User: What surface of the target does this minibinder cover? The target is a periplasmic protein, possibly just one domain of it.

Target: MKKIFVSALLLTCSLSALGNSSYELIIDSMQDLEKHKPEILSIPEADRNTFIRYMMRKELRIKLNQGRLADGLTVREAIQNQQAFEKDRNSKMQQEKQKKETEKAEKEKAVTDFNQKFELSINRGEKGKKCTKSRYFACFIKSKK

Starting binder: SRSERLRRIAREALAEVRRRGRGGAVSFQDFLDLVAPYLAPSDADDFIARVAAQDVFRLLSPP

Computed backbone of the complex, before any changes:
Amino acid sequence: MKKIFVSALLLTCSLSALGNSSYELIIDSMQDLEKHKPEILSIPEADRNTFIRYMMRKELRIKLNQGRLADGLTVREAIQNQQAFEKDRNSKMQQEKQKKETEKAEKEKAVTDFNQKFELSINRGEKGKKCTKSRYFACFIKSKK
Amino acid sequence: SRSERLRRIAREALAEVRRRGRGGAVSFQDFLDLVAPYLAPSDADDFIARVAAQDVFRLLSPP
């Protein structure tokens, strides 16, 4: 009984998960992924979703002629690749968001400083005269449209 | 916005694939063919962040 089990265990180990052998599959295309869908369902949802995002990225880059991601990666390596990519992309997006917020604040300050200077200029110039046609631009900008 | 545009493209493409799926099997390649004309080359990586992976994974199983 146990001796027969050794031979069956060898075949079973080849077919069964050894600590989750789904991570060791090599899936290079969506066709391969469809073929291995049950094995991919057996891994944790977070990793499964990360792998699906990797495959989408790979296929979309081919479709858009943006260069090919490597073939021959295991599912584990593909997940690691996608995690590294997403970490780098998230860092870049946060830096760009911060840059835009800084630029907006600088523009708002410049507008505020200009408006303050313009109000001070108008107040000094109002001693005895209103806006003339030669100050058209400053008066026009101050009026709402 | 770019993010709002990409999210809309993803949502509309998944809805269209679901409609087509009632008449037969629809593949992940059909989904990519629907979205590719609306994406700039630089959009490829950002578009992935807007798609629910489990919705796409569901497309890999024919009915």
């Amino acid at each position: 009984m146990k001796k027969i089990f050794v031979s069956a265990l060898l075949l079973t180990c080849s077919l069964s998960a050894l600590g989750n052998s789904s991570y060791e599959l090599i899936i290079d295309s969506m066709q391969d992924l469809e073929k291995h869908k049950p094995e991919i369902l057996s891994i944790p949802e977070a990793d499964r979703n990360t792998f699906i995002r990797y495959m989408m990225r790979k296929e979309l880059r081919i479709k858009l002629n943006q260069g090919r991601l490597a073939d021959g990666l295991t599912v584990r390596e593909a997940i690691q690749n996608q995690q590294a990519f997403e970490k780098d992309r998230n860092s870049k997006m946060q830096q760009e968001k911060q840059k835009k917020e800084t630029e907006k604040a600088e523009k708002e300050k410049a507008v505020t400083d200009f408006n303050q200077k313009f109000e001070l200029s108008i107040n000094r110039g109002e001693k005895g005269k209103k806006c003339t046609k030669s100050r058209y631009f400053a008066c026009f900008i101050k009026s709402k449209k | 916005s770019r993010s709002e545009r990409l999210r809309r493209i993803a949502r509309e493409a998944l809805a269209e694939v679901r409609r087509r799926g009632r008449g037969g099997a629809v593949s992940f390649q059909d989904f990519l063919d629907l979205v590719a004309p609306y994406l700039a080359p630089s959009d490829a990586d950002d578009f992935i962040a807007r798609v629910a992976a489990q919705d796409v994974f569901r497309l890999l199983s024919p009915p």

Expert: It covers a mostly helical face, where target M30, L33, I52, M56 and L60 form a hydrophobic stretch bordered by charged residues such as K37, E59, K63 and R89. All structures and binding effects here are predicted, not measured.

User: Is F28L/D55T/S61D bad news for binding?

Expert: No, the prediction is good news, and this variant becomes the incumbent, the design that later substitutions build on and are compared with. In binder helix 2, leucine 28 keeps the phenylalanine's contacts with target M30 and M56 but trades E59 for hydrophobic I52. Binder positions 55 and 61 end up without stable contacts. That suggests the leucine matters, but its effect is not isolated.

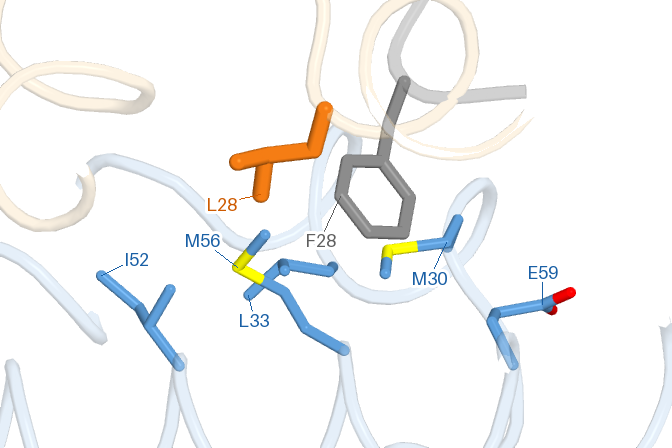
F28L beside target M30, L33, I52, M56 and E59, with the old side chain gray, the new one orange and target residues blue. Dashes in these pictures mark polar contacts in a single prediction; the text goes by what most predictions agree on, which may be fewer bonds.

User: If the L39F variant were made, would it lose grip on the target?

Expert: Yes, its predicted grip loosens sharply. Binder L39 sits in a loop against target L60 and L64, and with phenylalanine the binder has no reliable placement. Both side chains are hydrophobic, so the ring's size or shape may be the problem.

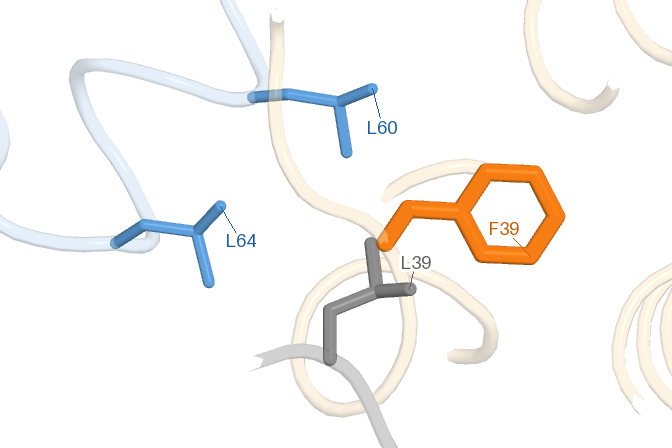
L39F beside target L60 and L64.

User: Does L32N/V35I strengthen or weaken the complex?

Expert: It weakens the modelled complex greatly. In helix 2, binder L32 lies against target M56, E59 and K63, while V35 only grazes target L60. The variant finds no convincing bound arrangement. Burying polar asparagine near methionine is plausibly costly, though V35I may contribute.

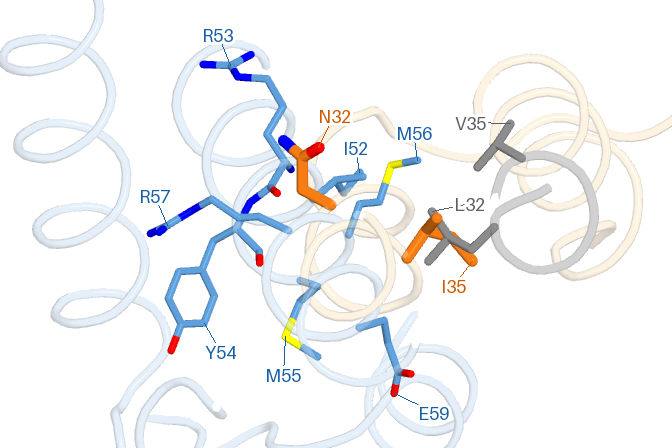
L32N/V35I laid onto the earlier design's pose, with target I52, R53, Y54, M55, M56, R57 and E59.

User: Is binding worse or better with L32K/L60W?

Expert: Far worse, by prediction. Binder L60, in helix 4, touches target L33, K37 and I52 and makes a backbone hydrogen bond with K37. The new contacts are too uncertain to read. Tryptophan may crowd that site, and lysine 32 would bring a positive charge near target M56 and K63.

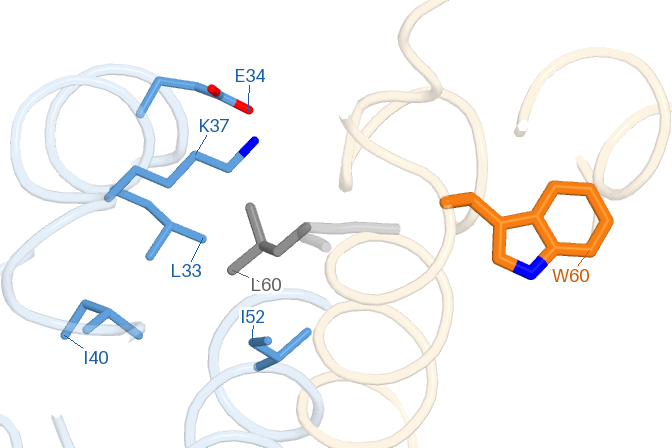
L60W laid onto the earlier design's pose, with target L33, E34, K37, I40 and I52.

User: What would you anticipate for binding with A52Y?

Expert: Essentially no predicted change, so the incumbent stays. This binder loop alanine touches target R53, whereas tyrosine finds no lasting partner. Meanwhile binder F57 picks up target R48. The position seems to tolerate a ring without profiting from it.

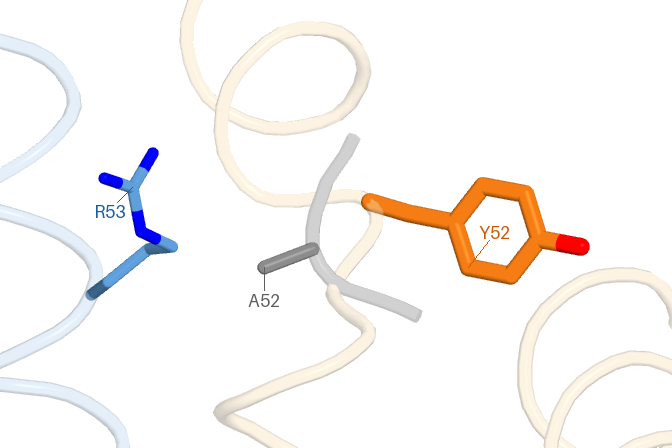
A52Y beside target R53.

User: Is A44I bad news for binding?

Expert: No, it improves computed binding and is carried forward. In binder helix 3, alanine touches target R61 and Q66, while isoleucine reaches target L60, R61 and L64. The larger branched side chain probably fills hydrophobic space beside those leucines that a methyl group leaves open.

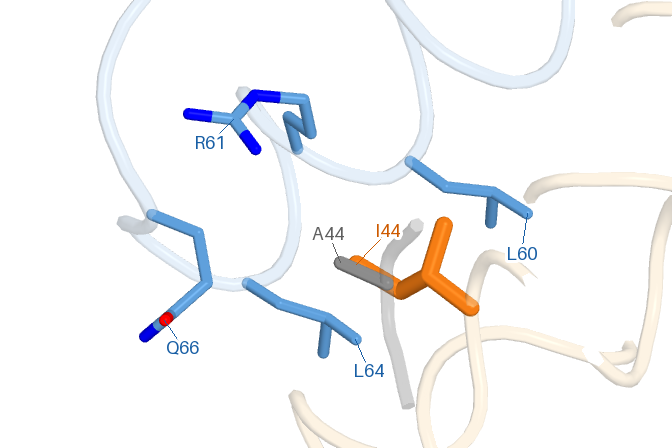
A44I beside target L60, R61, L64 and Q66.

User: Would the L32F/I48V variant lose grip?

Expert: No, its grip is expected to tighten, making it the incumbent. Binder F32 keeps the leucine's contacts with target M30, M56, E59 and L60 and adds K63. In helix 3, the shorter V48 stays against target R53, M56 and R57 but gives up L60. Binder L28 also shifts from target M56 toward L33 and E34. Growing one side chain while trimming another may improve the fit, but neither earns the credit alone.

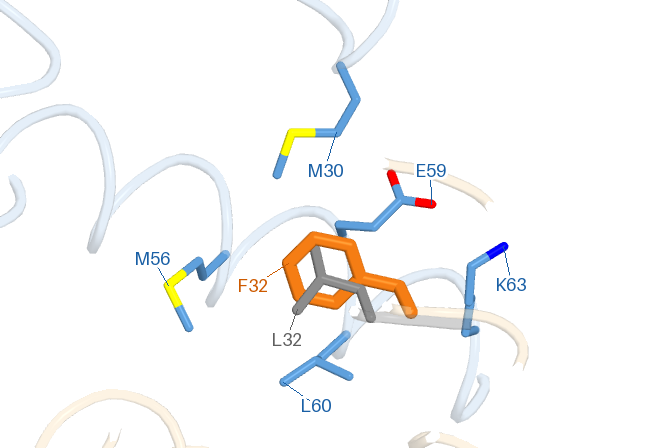
L32F beside target M30, M56, E59, L60 and K63.

User: Does L28Y/D45E/L60Y strengthen or weaken the complex?

Expert: It weakens it in the prediction. Binder Y28 retains target L33 and E34 but loses M30. Binder Y60 swaps target E34 for L41 and loses the backbone hydrogen bond with K37. In helix 3, E45 meets target F85 and R89 just as aspartate does, so the tyrosines are the likelier cause.

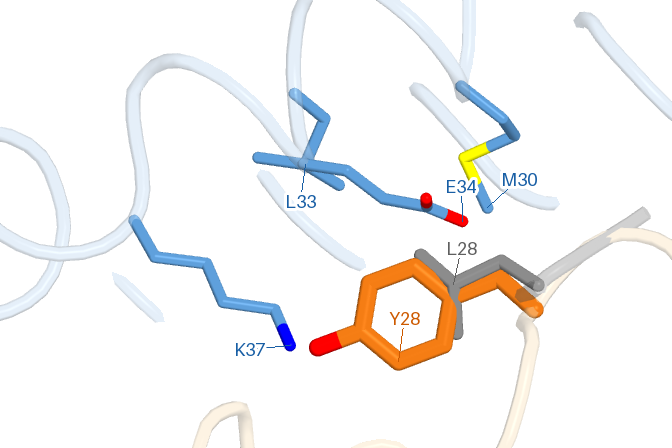
L28Y beside target M30, L33, E34 and K37.

User: Is binding worse or better with L39F/L60P?

Expert: Predicted binding is much worse. In the incumbent, binder L39 touches target L60, and binder L60 meets target E34 and K37. The variant cannot be placed reliably. L39F is already unfavorable alone in an earlier design, and proline could add to the damage by distorting helix 4 where its backbone bonds to K37.

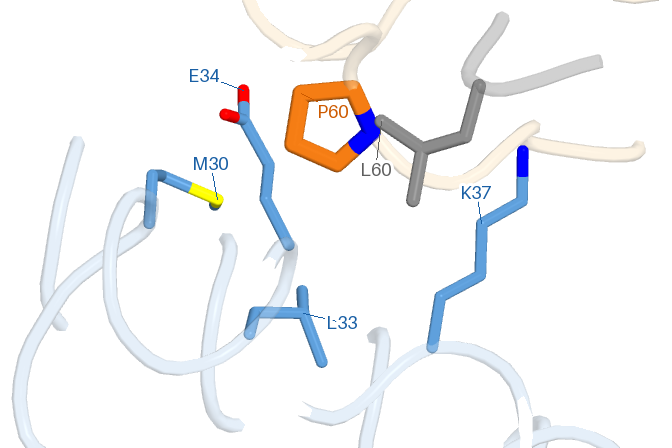
L60P beside target M30, L33, E34 and K37.

User: What outcome would you expect from Q29H/A49V?

Expert: A decline in modelled binding. Binder Q29, in helix 2, touches target Q31 and hydrogen bonds with E59 and K63, while histidine only skims the surface. In helix 3, V49 gains contact with target R89 as binder D45 loses it. The missing hydrogen bonds plausibly outweigh anything valine adds.

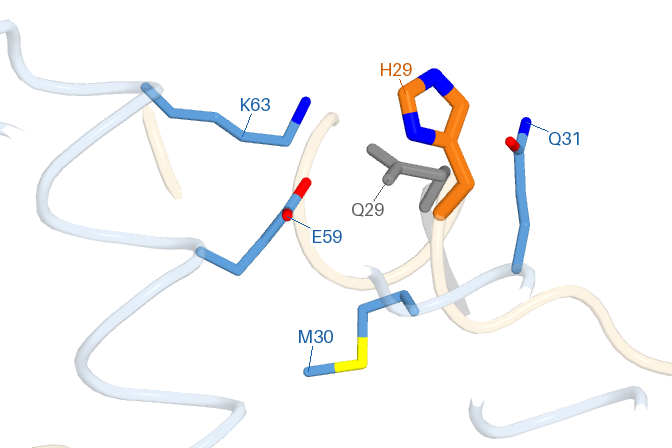
Q29H beside target M30, Q31, E59 and K63.

User: Is Q29R/A36I bad news for binding?

Expert: Yes, the prediction is very bad news. Arginine also forfeits the hydrogen bonds of binder Q29, merely brushing target E34. In helix 2, I36 extends the alanine's contact with target K63 to L60 and L64, yet binder L28 loses target L33 and its backbone bond with E34. The added bulk may displace the helix.

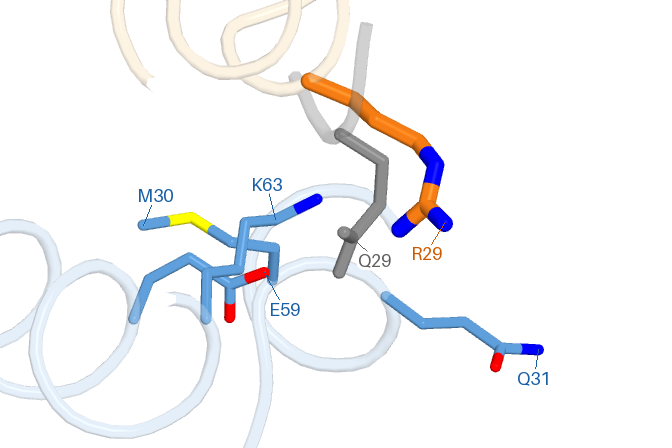
Q29R beside target M30, Q31, E59 and K63.

User: Would the binder lose grip with L39I/F57E?

Expert: Yes, its computed grip loosens. Binder I39 preserves the contact with target L60. In helix 4, however, F57 nestles among target L33, K37, I40, L41, R48 and I52, and glutamate holds none of them. Despite its lysine and arginine, this patch appears to favor a hydrophobic ring over a negative charge.

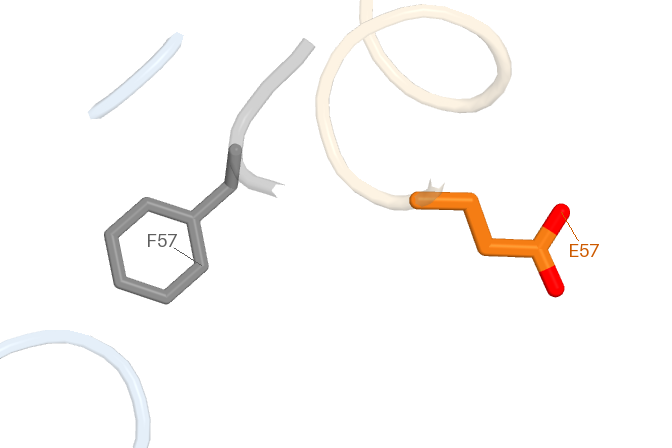
F57E with the old binder laid onto the new pose and no target residue close enough to draw.

User: Does D46L/F47A/L60D strengthen or weaken the complex?

Expert: It is predicted to weaken it severely, leaving the bound arrangement uncertain. In helix 3, binder D46 forms a salt bridge with target R89, and F47 covers target M56 and L60. The substitutions remove that charge and that ring, and put an acid where binder L60 meets target E34. Any of these could hurt.

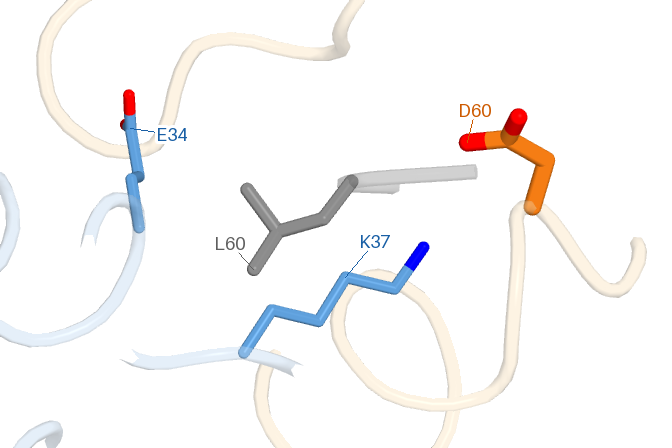
L60D laid onto the earlier design's pose, with target E34 and K37.

User: Is binding worse or better with L28F?

Expert: Worse, as modelled. Restoring the starting phenylalanine keeps the contacts with target M30, L33 and E34, including the backbone hydrogen bond, although binder Q29 loses target Q31. This isolates a preference for leucine in the incumbent, but the contacts do not really explain it.

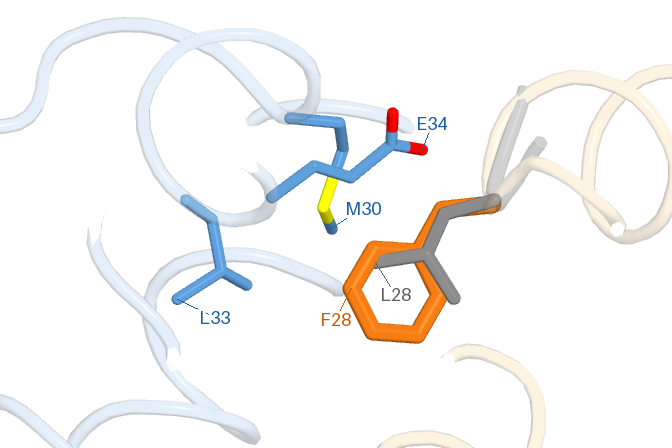
L28F beside target M30, L33 and E34.

User: What would you anticipate from A36P/I44T/A53G?

Expert: A steep decline in predicted binding, with no dependable placement. Binder A36 touches target K63, I44 meets target L60, R61, L64 and Q66, and A53 rests on target N49 and I52. Proline and glycine may destabilize helices 2 and 4, while threonine offers the leucines less hydrophobic surface. These effects cannot be separated here.

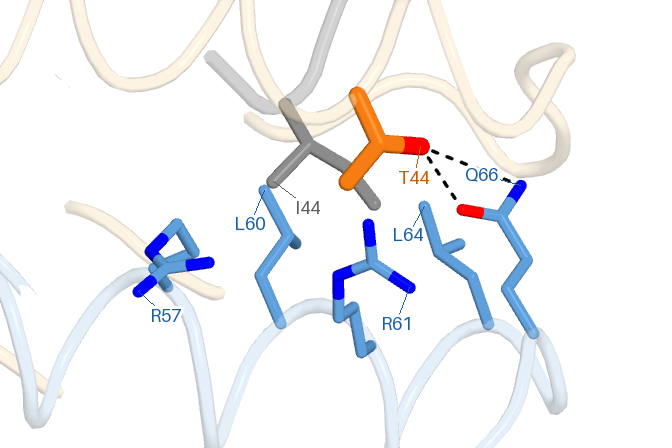
I44T beside target R57, L60, R61, L64 and Q66.

User: Is I9L bad news for binding?

Expert: Yes, computed binding worsens. Neither side chain at this position in binder helix 1 engages the target consistently, though binder Q29 again loses target Q31. The contacts offer no clear reason, and altered packing within the binder is only a guess.

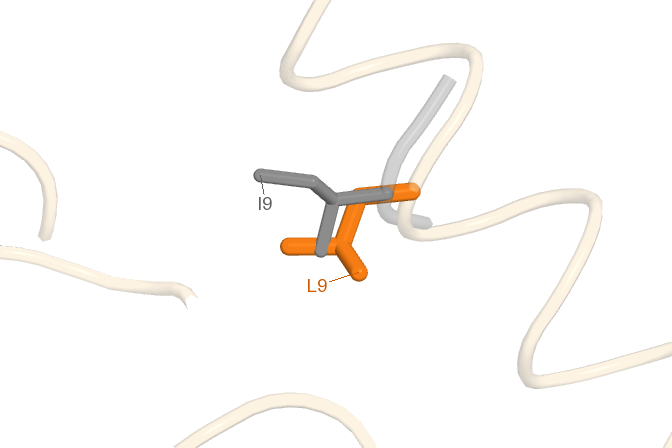
I9L, with no target residue close enough to draw.

User: If the V35I/F47I variant were made, would it lose grip?

Expert: Yes, its expected grip loosens greatly. Binder I35 meets target L60 more fully than valine does, but I47 loses the ring's contact with target M56 and scarcely reaches L60. Binder F57 also loses target L33. Isoleucine probably cannot span the surface that F47 covers, though V35I is not cleared.

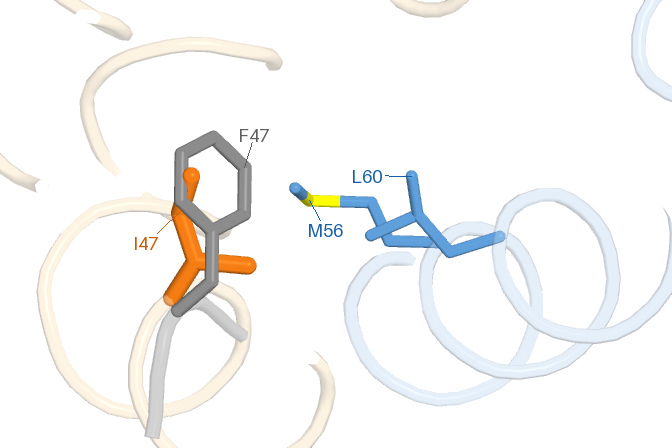
F47I beside target M56 and L60.

User: Which design is best overall?

Expert: The incumbent carrying F28L/L32F/A44I/I48V/D55T/S61D. It is predicted to bind far better than the start, and its interface is modelled with confidence.

Final binder: SRSERLRRIAREALAEVRRRGRGGAVSLQDFFDLVAPYLAPSDIDDFVARVAAQTVFRLLDPP

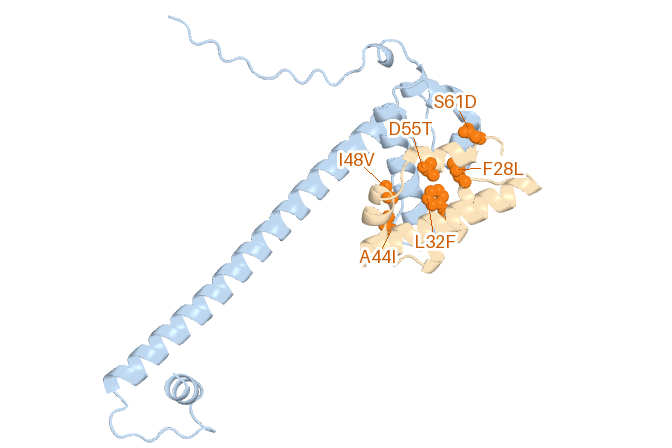
The final complex, with the target pale blue, the binder pale orange and side chains that differ from the start as orange spheres.

User: What does this target want from a binder?

Expert: The predictions favor closely fitted hydrophobic side chains across the middle of the site: aromatic binder F32 and F47 over target M56 and L60, with aliphatic L39, I44 and V48 around them. Toward target L33 and K37, they favor a ring at binder position 57 and leucines at 28 and 60. Support is most direct for binder L28, L39 and I44, each examined by a single substitution, while the rest is inferred from combinations.

At the rim, they favor polar partners: binder Q29 hydrogen bonding with target E59 and K63, and D46 pairing with target R89. Binder D33 and D61 also form salt bridges, with target K63 and K37 respectively, though their individual value is untested.

They disfavor phenylalanine at binder positions 28 and 39, and variants that put polar or charged residues at hydrophobic contacts, shrink F47, replace Q29, or introduce proline or glycine into the contacting helices. Extra bulk appears to help only where the target leaves room for it.